# Shaping a nanobody against an SH3b domain-containing protein from Formosa

The binder covers a stretch of target surface where strands and loops meet, with aromatic and small hydrophobic side chains lying among charged ones. The target is an SH3b domain-containing protein from Formosa, and the binder is a 119-residue nanobody. All structures and outcomes here are model predictions, untested by experiment.

Target sequence: MNKLVLLFLLMSCLIYGQDIDYNNTYSDFDNGKTYYVFGDNVAFRSEADKNSKALDALKIGSEIEIIEKSEQTLIYNGVESHYYKARYNGQIGYILGGLISLGKKEMGPSKYFYTYGKKDDTYYIIIRHVNEQLDIHEAITDLRTNDFAVEVYDNKGIEGIQNIIFVNYLAEACAVEGGGVYFFQVNSEMKKVFTISQVSDAGVYWFFEELIFPVDENGVKDKIVYKKESGSYQDEATHWVETNTVSRELEWKDGTIVPKLETEF

Starting nanobody: QVQLQESGGGLVQSGGSLRLSCAASRNTPPLVIMGWYRQAPGNQRELVASIFISGRTYYVDSVKGRFTISRDIAENTVYLQMNSLNPEDTAVYYCKGTLINSFDLFRYWGKGTQVTVSS

Here is the predicted structure of the unmutated complex.
Amino acid sequence: MNKLVLLFLLMSCLIYGQDIDYNNTYSDFDNGKTYYVFGDNVAFRSEADKNSKALDALKIGSEIEIIEKSEQTLIYNGVESHYYKARYNGQIGYILGGLISLGKKEMGPSKYFYTYGKKDDTYYIIIRHVNEQLDIHEAITDLRTNDFAVEVYDNKGIEGIQNIIFVNYLAEACAVEGGGVYFFQVNSEMKKVFTISQVSDAGVYWFFEELIFPVDENGVKDKIVYKKESGSYQDEATHWVETNTVSRELEWKDGTIVPKLETEF
Amino acid sequence: QVQLQESGGGLVQSGGSLRLSCAASRNTPPLVIMGWYRQAPGNQRELVASIFISGRTYYVDSVKGRFTISRDIAENTVYLQMNSLNPEDTAVYYCKGTLINSFDLFRYWGKGTQVTVSS
């Protein structure tokens, strides 16, 4: 078992631990905690009822304090979503949980809000980018398990993009294929650029795709280094492990990756 | 060429049980992940359960406690025991297998087996 590979991934997240936004599809919003509105022009209601009076219309990114979860629900984005009693600008009202962002990320002038939905048995994440002009642009991708993280970085030395968004599946140890999806922000849009695979079955095997950006350790100026590593555990008694590594240098050029990989986008 | 062959589908009454099997073609190295997906008409193909070669498993919420995935590594075969079936479980069930060799990861799909749950 190559625990160094797993520890390396965890150490990378821990280096930026305060920016790690662990999210899931099963926890309630916490009473007394501040959250942000994910929807735009969201009705802030007098009662936990879609037909009740709207006290206000909340903009995306409006700050609310959760008071408590109510019993009343509504199907929203395929999820049974509870209404939450909340405080906004000193006023108490109700907002549907599916319209509350799981978190907020900021990088330069950009803000990002995110929630999830469900279609059949597949959860998906919805990410909204809000620019300085308050324009909203949306990216969606499937999730692999009930846990995930949203990571936002600056351009990491890649010209022609503003920020990098990585949806981390947090799934590599959950008997499913892990890894994640990279989006590059180009102006206001988020373009899906890579889907990478990361699989680790302790004591048996691993397969690990990785992107190394110019500012990263071992980065190459003006290049994205695509790296594949695979390994299998050959002998427990001797801890012998067969490993193979492949690397390729890529460029972000005119809104696309050159040369093209067999990965998505 | 790796081929996956499902069997065990059929018609069953609500509350009943079925056991699906999926075997990889002979001369296939042990698959590091095997799993079951399902697709009802008009829907996308969705994960149901998966299992690592180590025996670690994953289930989607809608089947937890009702379905059990298992495998026989020597026979390169995966099973899905489906209990307490309801009409919403009606779908074509597909087997998926993942092979990792020294250089790459390959994904293989079976042709599917129909499961129909009548009320």

Numbering runs sequentially along each chain, with no antibody scheme. Every replacement is made in the binder, and each design is built on and compared with the running best, initially the starting nanobody.

## CDR3 and its neighbouring loops

How does predicted affinity change with S102->G + R107->K, both in CDR3?

Prediction: It falls sharply. In the starting design, the backbone of binder S102 hydrogen-bonds to target S230 and N244, while binder R107 forms a salt bridge with target E177 and a hydrogen bond to S197. The variant cannot be placed reliably on the target. Glycine may loosen the loop, and lysine lacks arginine's broad hydrogen-bonding head, but their effects cannot be separated.

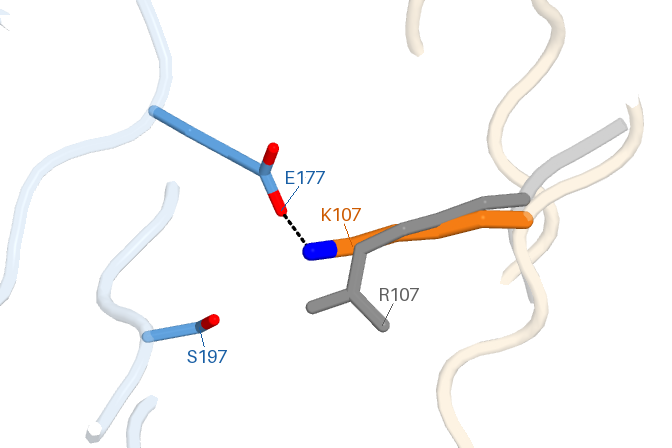
R107->K near target E177 and S197, with the old side chain gray, the new one orange and target residues blue. Throughout, dashed lines are the polar contacts of just the one model drawn; the description keeps to bonds found in a majority of the models.

What consequence does Y58->F + F103->S, in CDR2 and CDR3, have for binding?

Prediction: Binding becomes stronger, and both replacements are carried forward. Binder F58 rests against target T145 and V176 as tyrosine did, suggesting that the hydroxyl is dispensable. At binder position 103, serine gives up a backbone hydrogen bond to target K228, stays against N244 and adds V246. Binder I33 also meets target V199. Neither replacement alone can be credited.

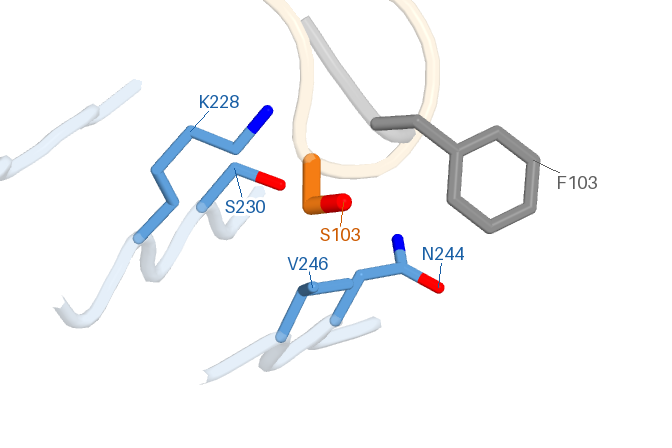
F103->S near target K228, S230, N244 and V246.

Is I53->A + S103->N, in CDR2 and CDR3, an improvement over the running best?

Prediction: No, it is on par, and the running best stands. Binder A53 keeps the backbone hydrogen bond to target D201 but loses isoleucine's contact with V204 and Y205. Binder N103 makes new hydrogen bonds to target K228 and S230. The gain and loss may cancel, or both may matter little.

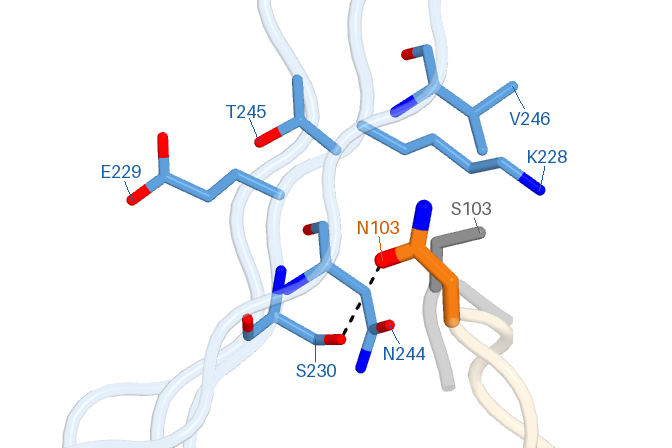
S103->N near target K228, S230 and N244.

True or false: the CDR1 variant L31->F binds less tightly than the running best.

Prediction: True, it binds less tightly and is set aside. Neither side chain keeps a lasting contact with the target. Elsewhere, binder V32 and I100 gain contacts with target Y205, while binder R107 loses target E264. These shifts do not explain the decline.

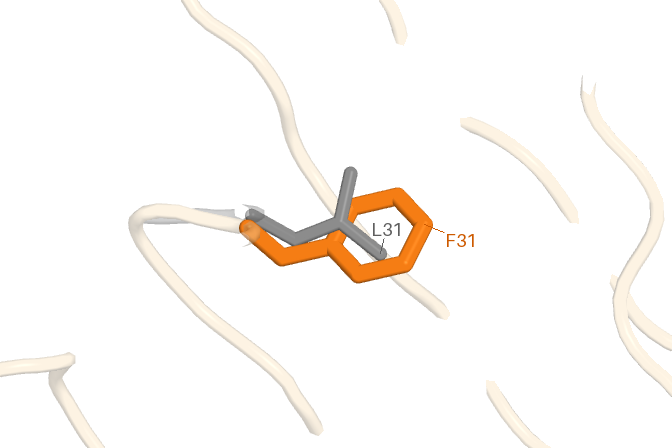
L31->F, with no target residue close enough to be drawn.

Describe the change in predicted affinity from I51->M + D104->Y, in CDR2 and CDR3.

Prediction: It drops steeply, so neither is kept. Binder position 51 only grazes target A175 with either side chain. Binder D104 has a salt bridge with target K228, which tyrosine trades for contact with F265. Losing the charge pair is a plausible cost, though methionine may also disturb CDR2.

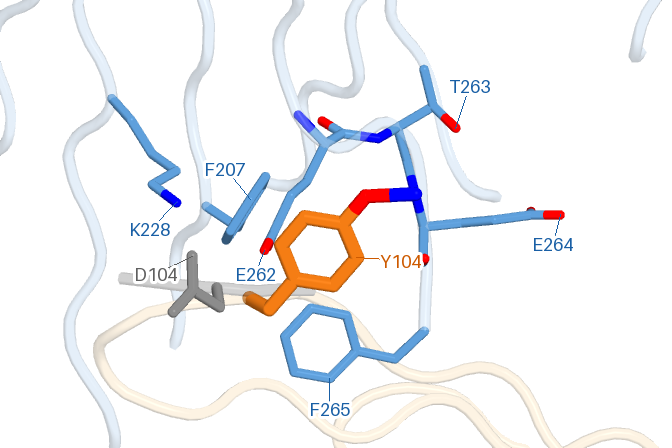
D104->Y near target F207, K228 and F265.

## Around the target loop from A173 to E177

What does R56->I, in CDR2, do to binding?

Prediction: Binding becomes much stronger, and this design becomes the running best. Binder R56 hydrogen-bonds to the backbone of target A173, whereas isoleucine just brushes A173 and A175. Elsewhere, binder I33 gains target V176, binder F52 gains target S200, and binder K96 forms a salt bridge with target E177, although some other contacts fade. A compact, uncharged side chain may suit this alanine-rich loop and let neighbouring binder residues settle closer.

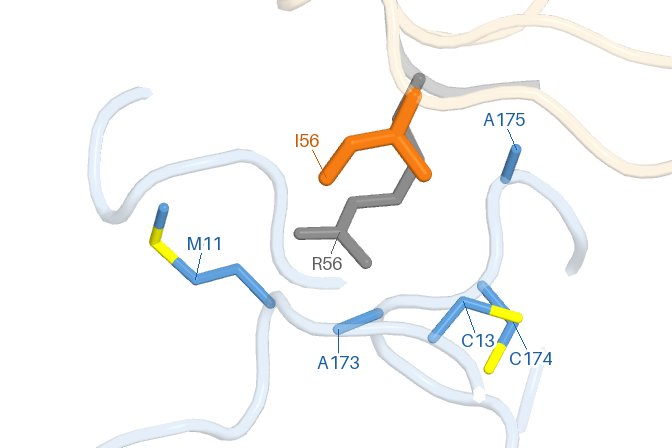
R56->I near target A173, C174 and A175.

Does T98->D + L105->Q, both in CDR3, improve on the running best?

Prediction: No, it is a long step backward, with no dependable binding arrangement. Binder T98 lies at the edge of target E177, where aspartate would bring like charges together. Binder L105 leans on target F207, a ring that generally suits leucine better than polar glutamine. Either replacement could be responsible.

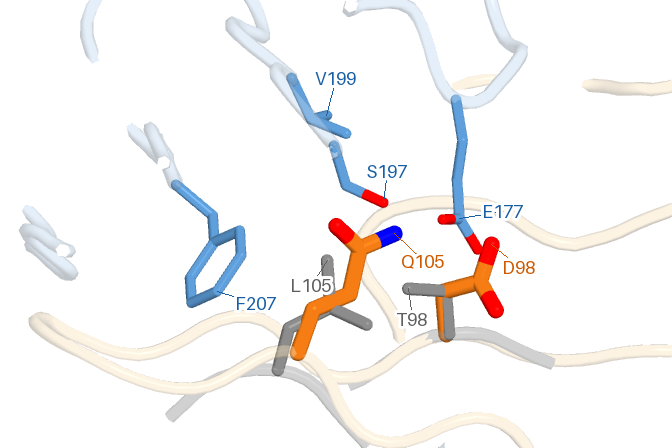
T98->D + L105->Q laid onto the earlier design's pose, near target E177, S197, V199 and F207.

True or false: the CDR1 variant I33->R binds less tightly than the running best.

Prediction: True, far less tightly, and it is discarded. Binder I33 nestles among target A175, V176 and V199, and with arginine no convincing complex emerges. This lone replacement suggests that a long, charged side chain fits poorly in that small hydrophobic patch.

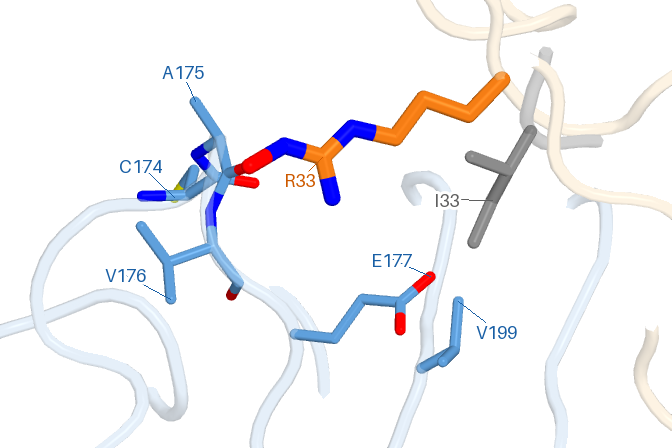
I33->R near target A175, V176, E177 and V199.

What happens to predicted affinity with T98->I + S103->I, both in CDR3?

Prediction: It rises, and both replacements join the running best. Binder I98 sits firmly against target E177, which threonine only skims, perhaps using the glutamate's carbon stem as a nonpolar surface. Binder position 103 has only slight contact with target S230 and N244 before and after. The clearer contact change is at 98, but that does not establish which replacement helps.

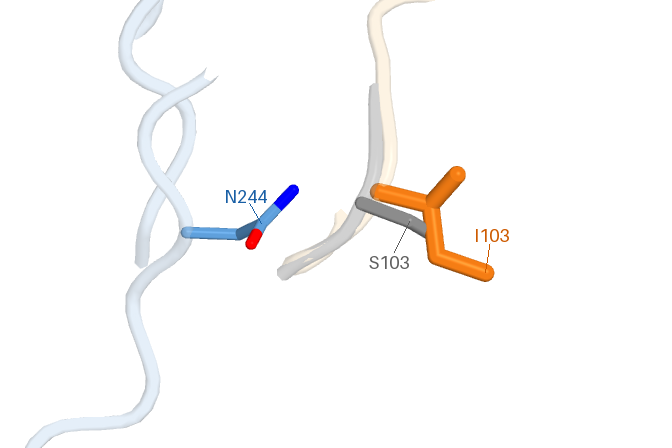
S103->I near target N244.

## The surface around target V199

What consequence does I100->Q + L105->K, both in CDR3, have for binding?

Prediction: Binding becomes much weaker, and the variant has no trustworthy position on the target. In the running best, which stands, binder I100 lies against target V199, W206 and F207, and binder L105 also covers F207. Putting an amide and a charge here probably spoils a hydrophobic seal, though the individual costs are unknown.

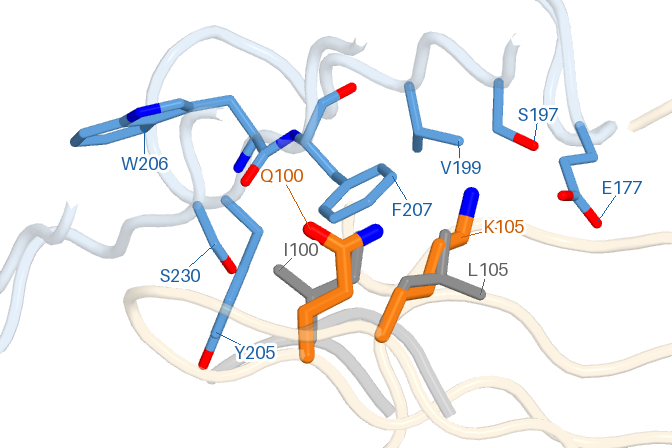
I100->Q + L105->K laid onto the earlier design's pose, near target V199, W206 and F207.

Is F52->Y + I100->L, in CDR2 and CDR3, an improvement over the running best?

Prediction: No, it is a step backward. Binder Y52 keeps phenylalanine's contacts with target A173, A175, V199, S200 and D201, and adds hydrogen bonds to the backbone of E172 and V176. Binder L100 stays on target F207 but exchanges V199 and W206 for Y205 and S230. The added hydrogen bonds may not repay the burial of a hydroxyl, or leucine's different branching may fit less well.

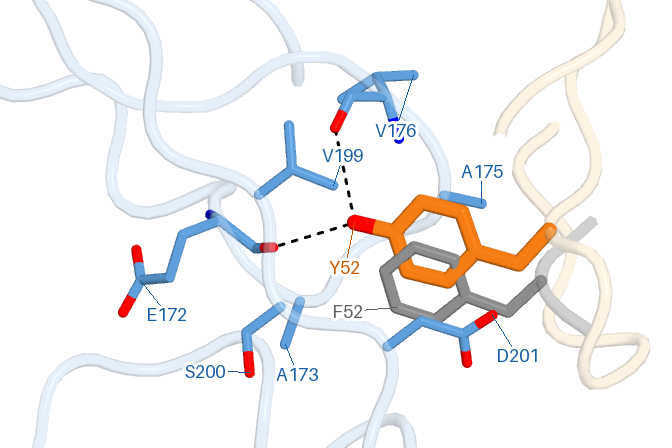
F52->Y near target E172, A175, V176, V199 and D201.

True or false: I33->R, made on the current running best, lowers predicted affinity.

Prediction: True, and by a wide margin. This time binder R33 finds a salt bridge with target E172 and a hydrogen bond to the backbone of S200. However, isoleucine's contacts with target A175, V176 and V199 disappear, the binder repositions, and framework R38 loses its salt bridge with target D121. The new polar contacts seem a poor substitute for the hydrophobic fit, so I33 stays.

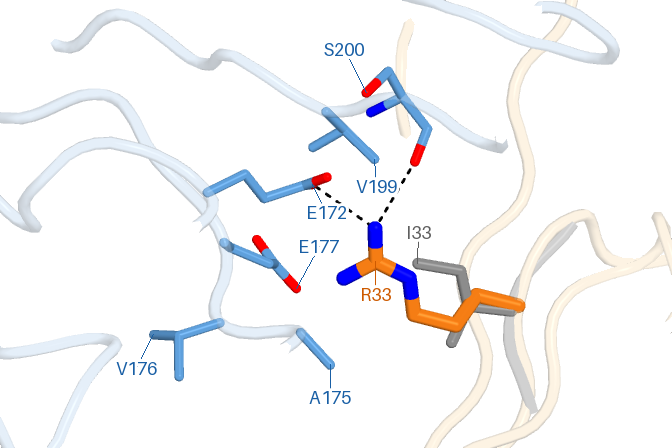
I33->R with the old binder laid onto the new pose, near target E172, A175, V176, V199 and S200.

Describe the change in predicted affinity resulting from I51->F in CDR2.

Prediction: It falls sharply, and I51 is retained. Both side chains make only glancing contact with target A175, so the contacts offer no explanation. Since the design containing M51 also fares badly, isoleucine may support the shape of CDR2 from within the binder.

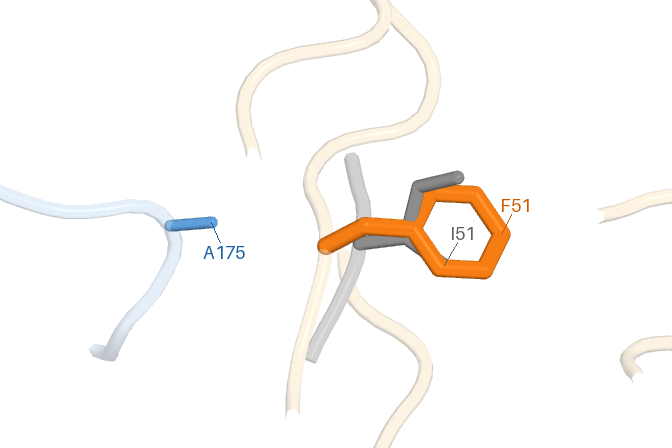
I51->F near target A175.

How does I33->Y + F52->V, in CDR1 and CDR2, affect binding?

Prediction: Binding becomes far weaker, and the pair is dropped. Binder Y33 keeps target A175 but loses V176 and V199. Binder V52 touches target C174, A175 and D201, giving up A173, V199 and S200. The binder moves, and its R38 parts from target D121. Moving the aromatic ring from position 52 to 33 apparently fails to preserve the fit around target V199.

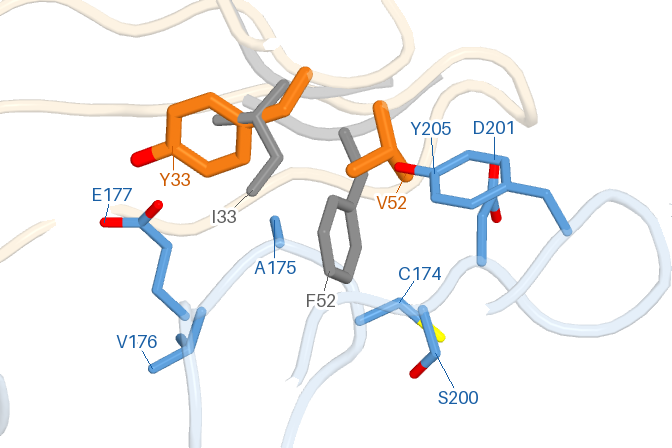
I33->Y + F52->V near target C174, A175, V176, S200 and D201.

## CDR2 and the rim of the interface

Is I56->Y + D104->Q, in CDR2 and CDR3, an improvement over the running best?

Prediction: No, it is a setback. Binder Y56 lies against target C174 in place of isoleucine's light contact with A173 and A175. Binder Q104 remains just within reach of target K228 and F207 but cannot form aspartate's salt bridge. Both designs that remove this charge decline, which suggests it matters, although each also carries another replacement.

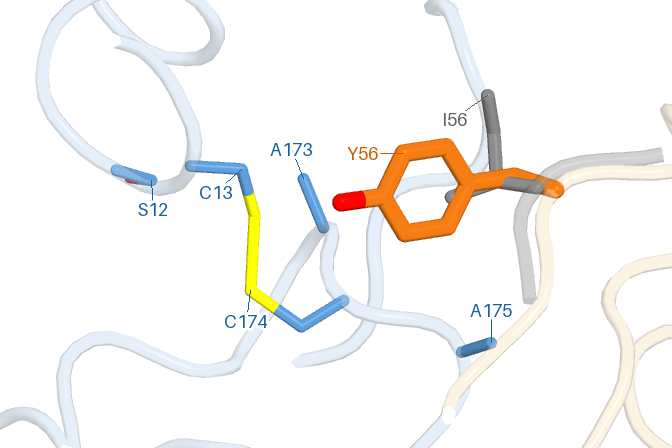
I56->Y near target A173, C174 and A175.

True or false: the S54->V + I103->V variant, altered in CDR2 and CDR3, binds less tightly than the running best.

Prediction: True, it binds less tightly and is not kept. Binder S54 hydrogen-bonds to target D201 through both backbone and side chain, while valine merely rests against it. Binder V103 gains a backbone hydrogen bond to target N244. Depriving the carboxylate of a hydrogen-bond donor is the likelier cost, though the pairing leaves this open.

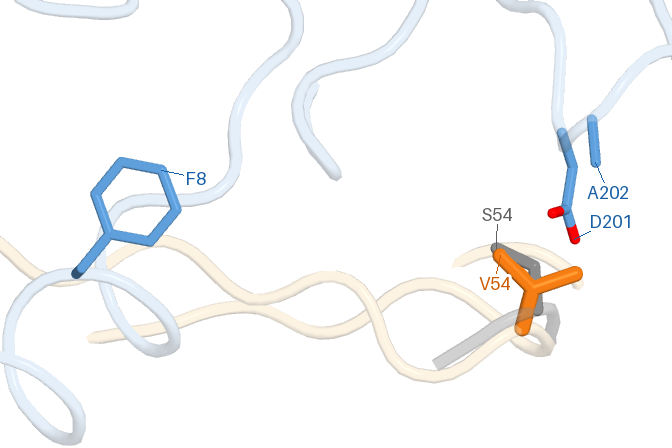
S54->V near target D201 and A202.

How does predicted affinity respond to I53->K + F58->W, both in CDR2?

Prediction: It falls a long way, leaving the running best unchanged. Binder K53 preserves isoleucine's contacts with target D201 and Y205 and adds a hydrogen bond to Y205. Binder W58 keeps target V176 but loses T145. Elsewhere, binder V32 loses target Y205, and binder D61 loses its salt bridge with target K118. The larger ring or the new charge may unsettle the wider interface.

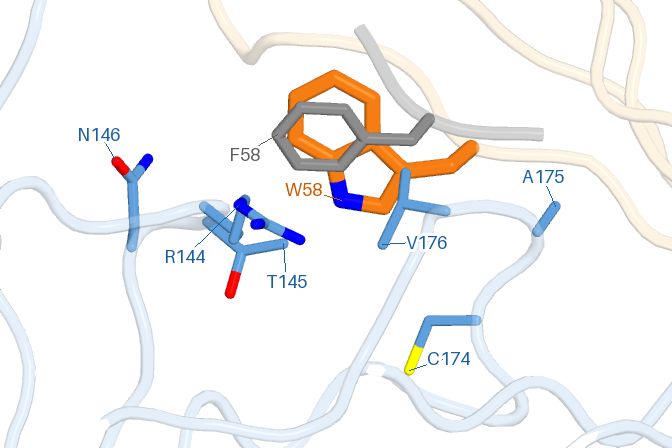
F58->W near target T145, A175 and V176.

## The whole interface

The best design overall differs from the start by R56->I + Y58->F + T98->I + F103->I. It is predicted to bind much more strongly than the starting nanobody, and its interface is modelled with confidence.

Final nanobody: QVQLQESGGGLVQSGGSLRLSCAASRNTPPLVIMGWYRQAPGNQRELVASIFISGITFYVDSVKGRFTISRDIAENTVYLQMNSLNPEDTAVYYCKGILINSIDLFRYWGKGTQVTVSS

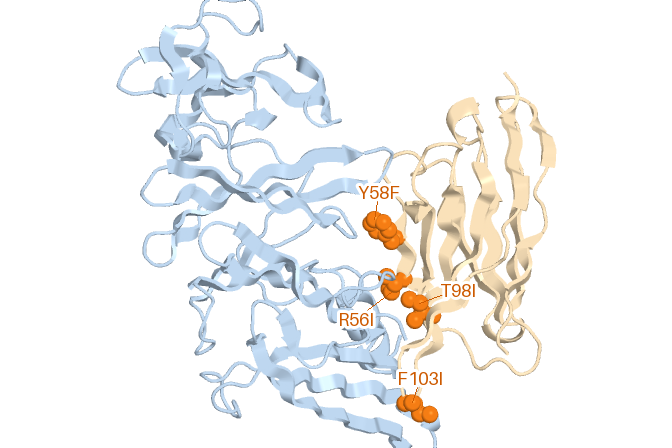
The final complex, with the target pale blue, the binder pale orange and side chains that differ from the start as orange spheres.

## What this target wants from a binder

The predictions favor a close hydrophobic fit at the centre. Binder I33 and F52 cover the patch around target A175 and V199, while binder I100 and L105 meet target F207. Alongside them, the best design uses binder I56 by the target's alanine-rich loop, F58 against target T145 and V176, and I98 against target E177. The benefit of I56 is the only one shown by a single replacement.

Around this centre, the predictions favor matched polar partners: binder S54 with target D201, binder D104 with target K228, and binder K96 and R107 with target E177. Framework R38 and D61, never varied, pair with target D121 and K118. Binder position 103 appears the most accommodating, with serine, asparagine and isoleucine all found in designs that hold or gain predicted affinity.

The clearest things to avoid are arginine at binder position 33 and phenylalanine at 31 or 51, even though the latter two positions have little or no target contact. Paired replacements also argue against polar side chains at 100 and 105, an acid at 98, and losing the acid at 104. In these models, an extra hydrogen bond or salt bridge is seldom worth disturbing the hydrophobic fit.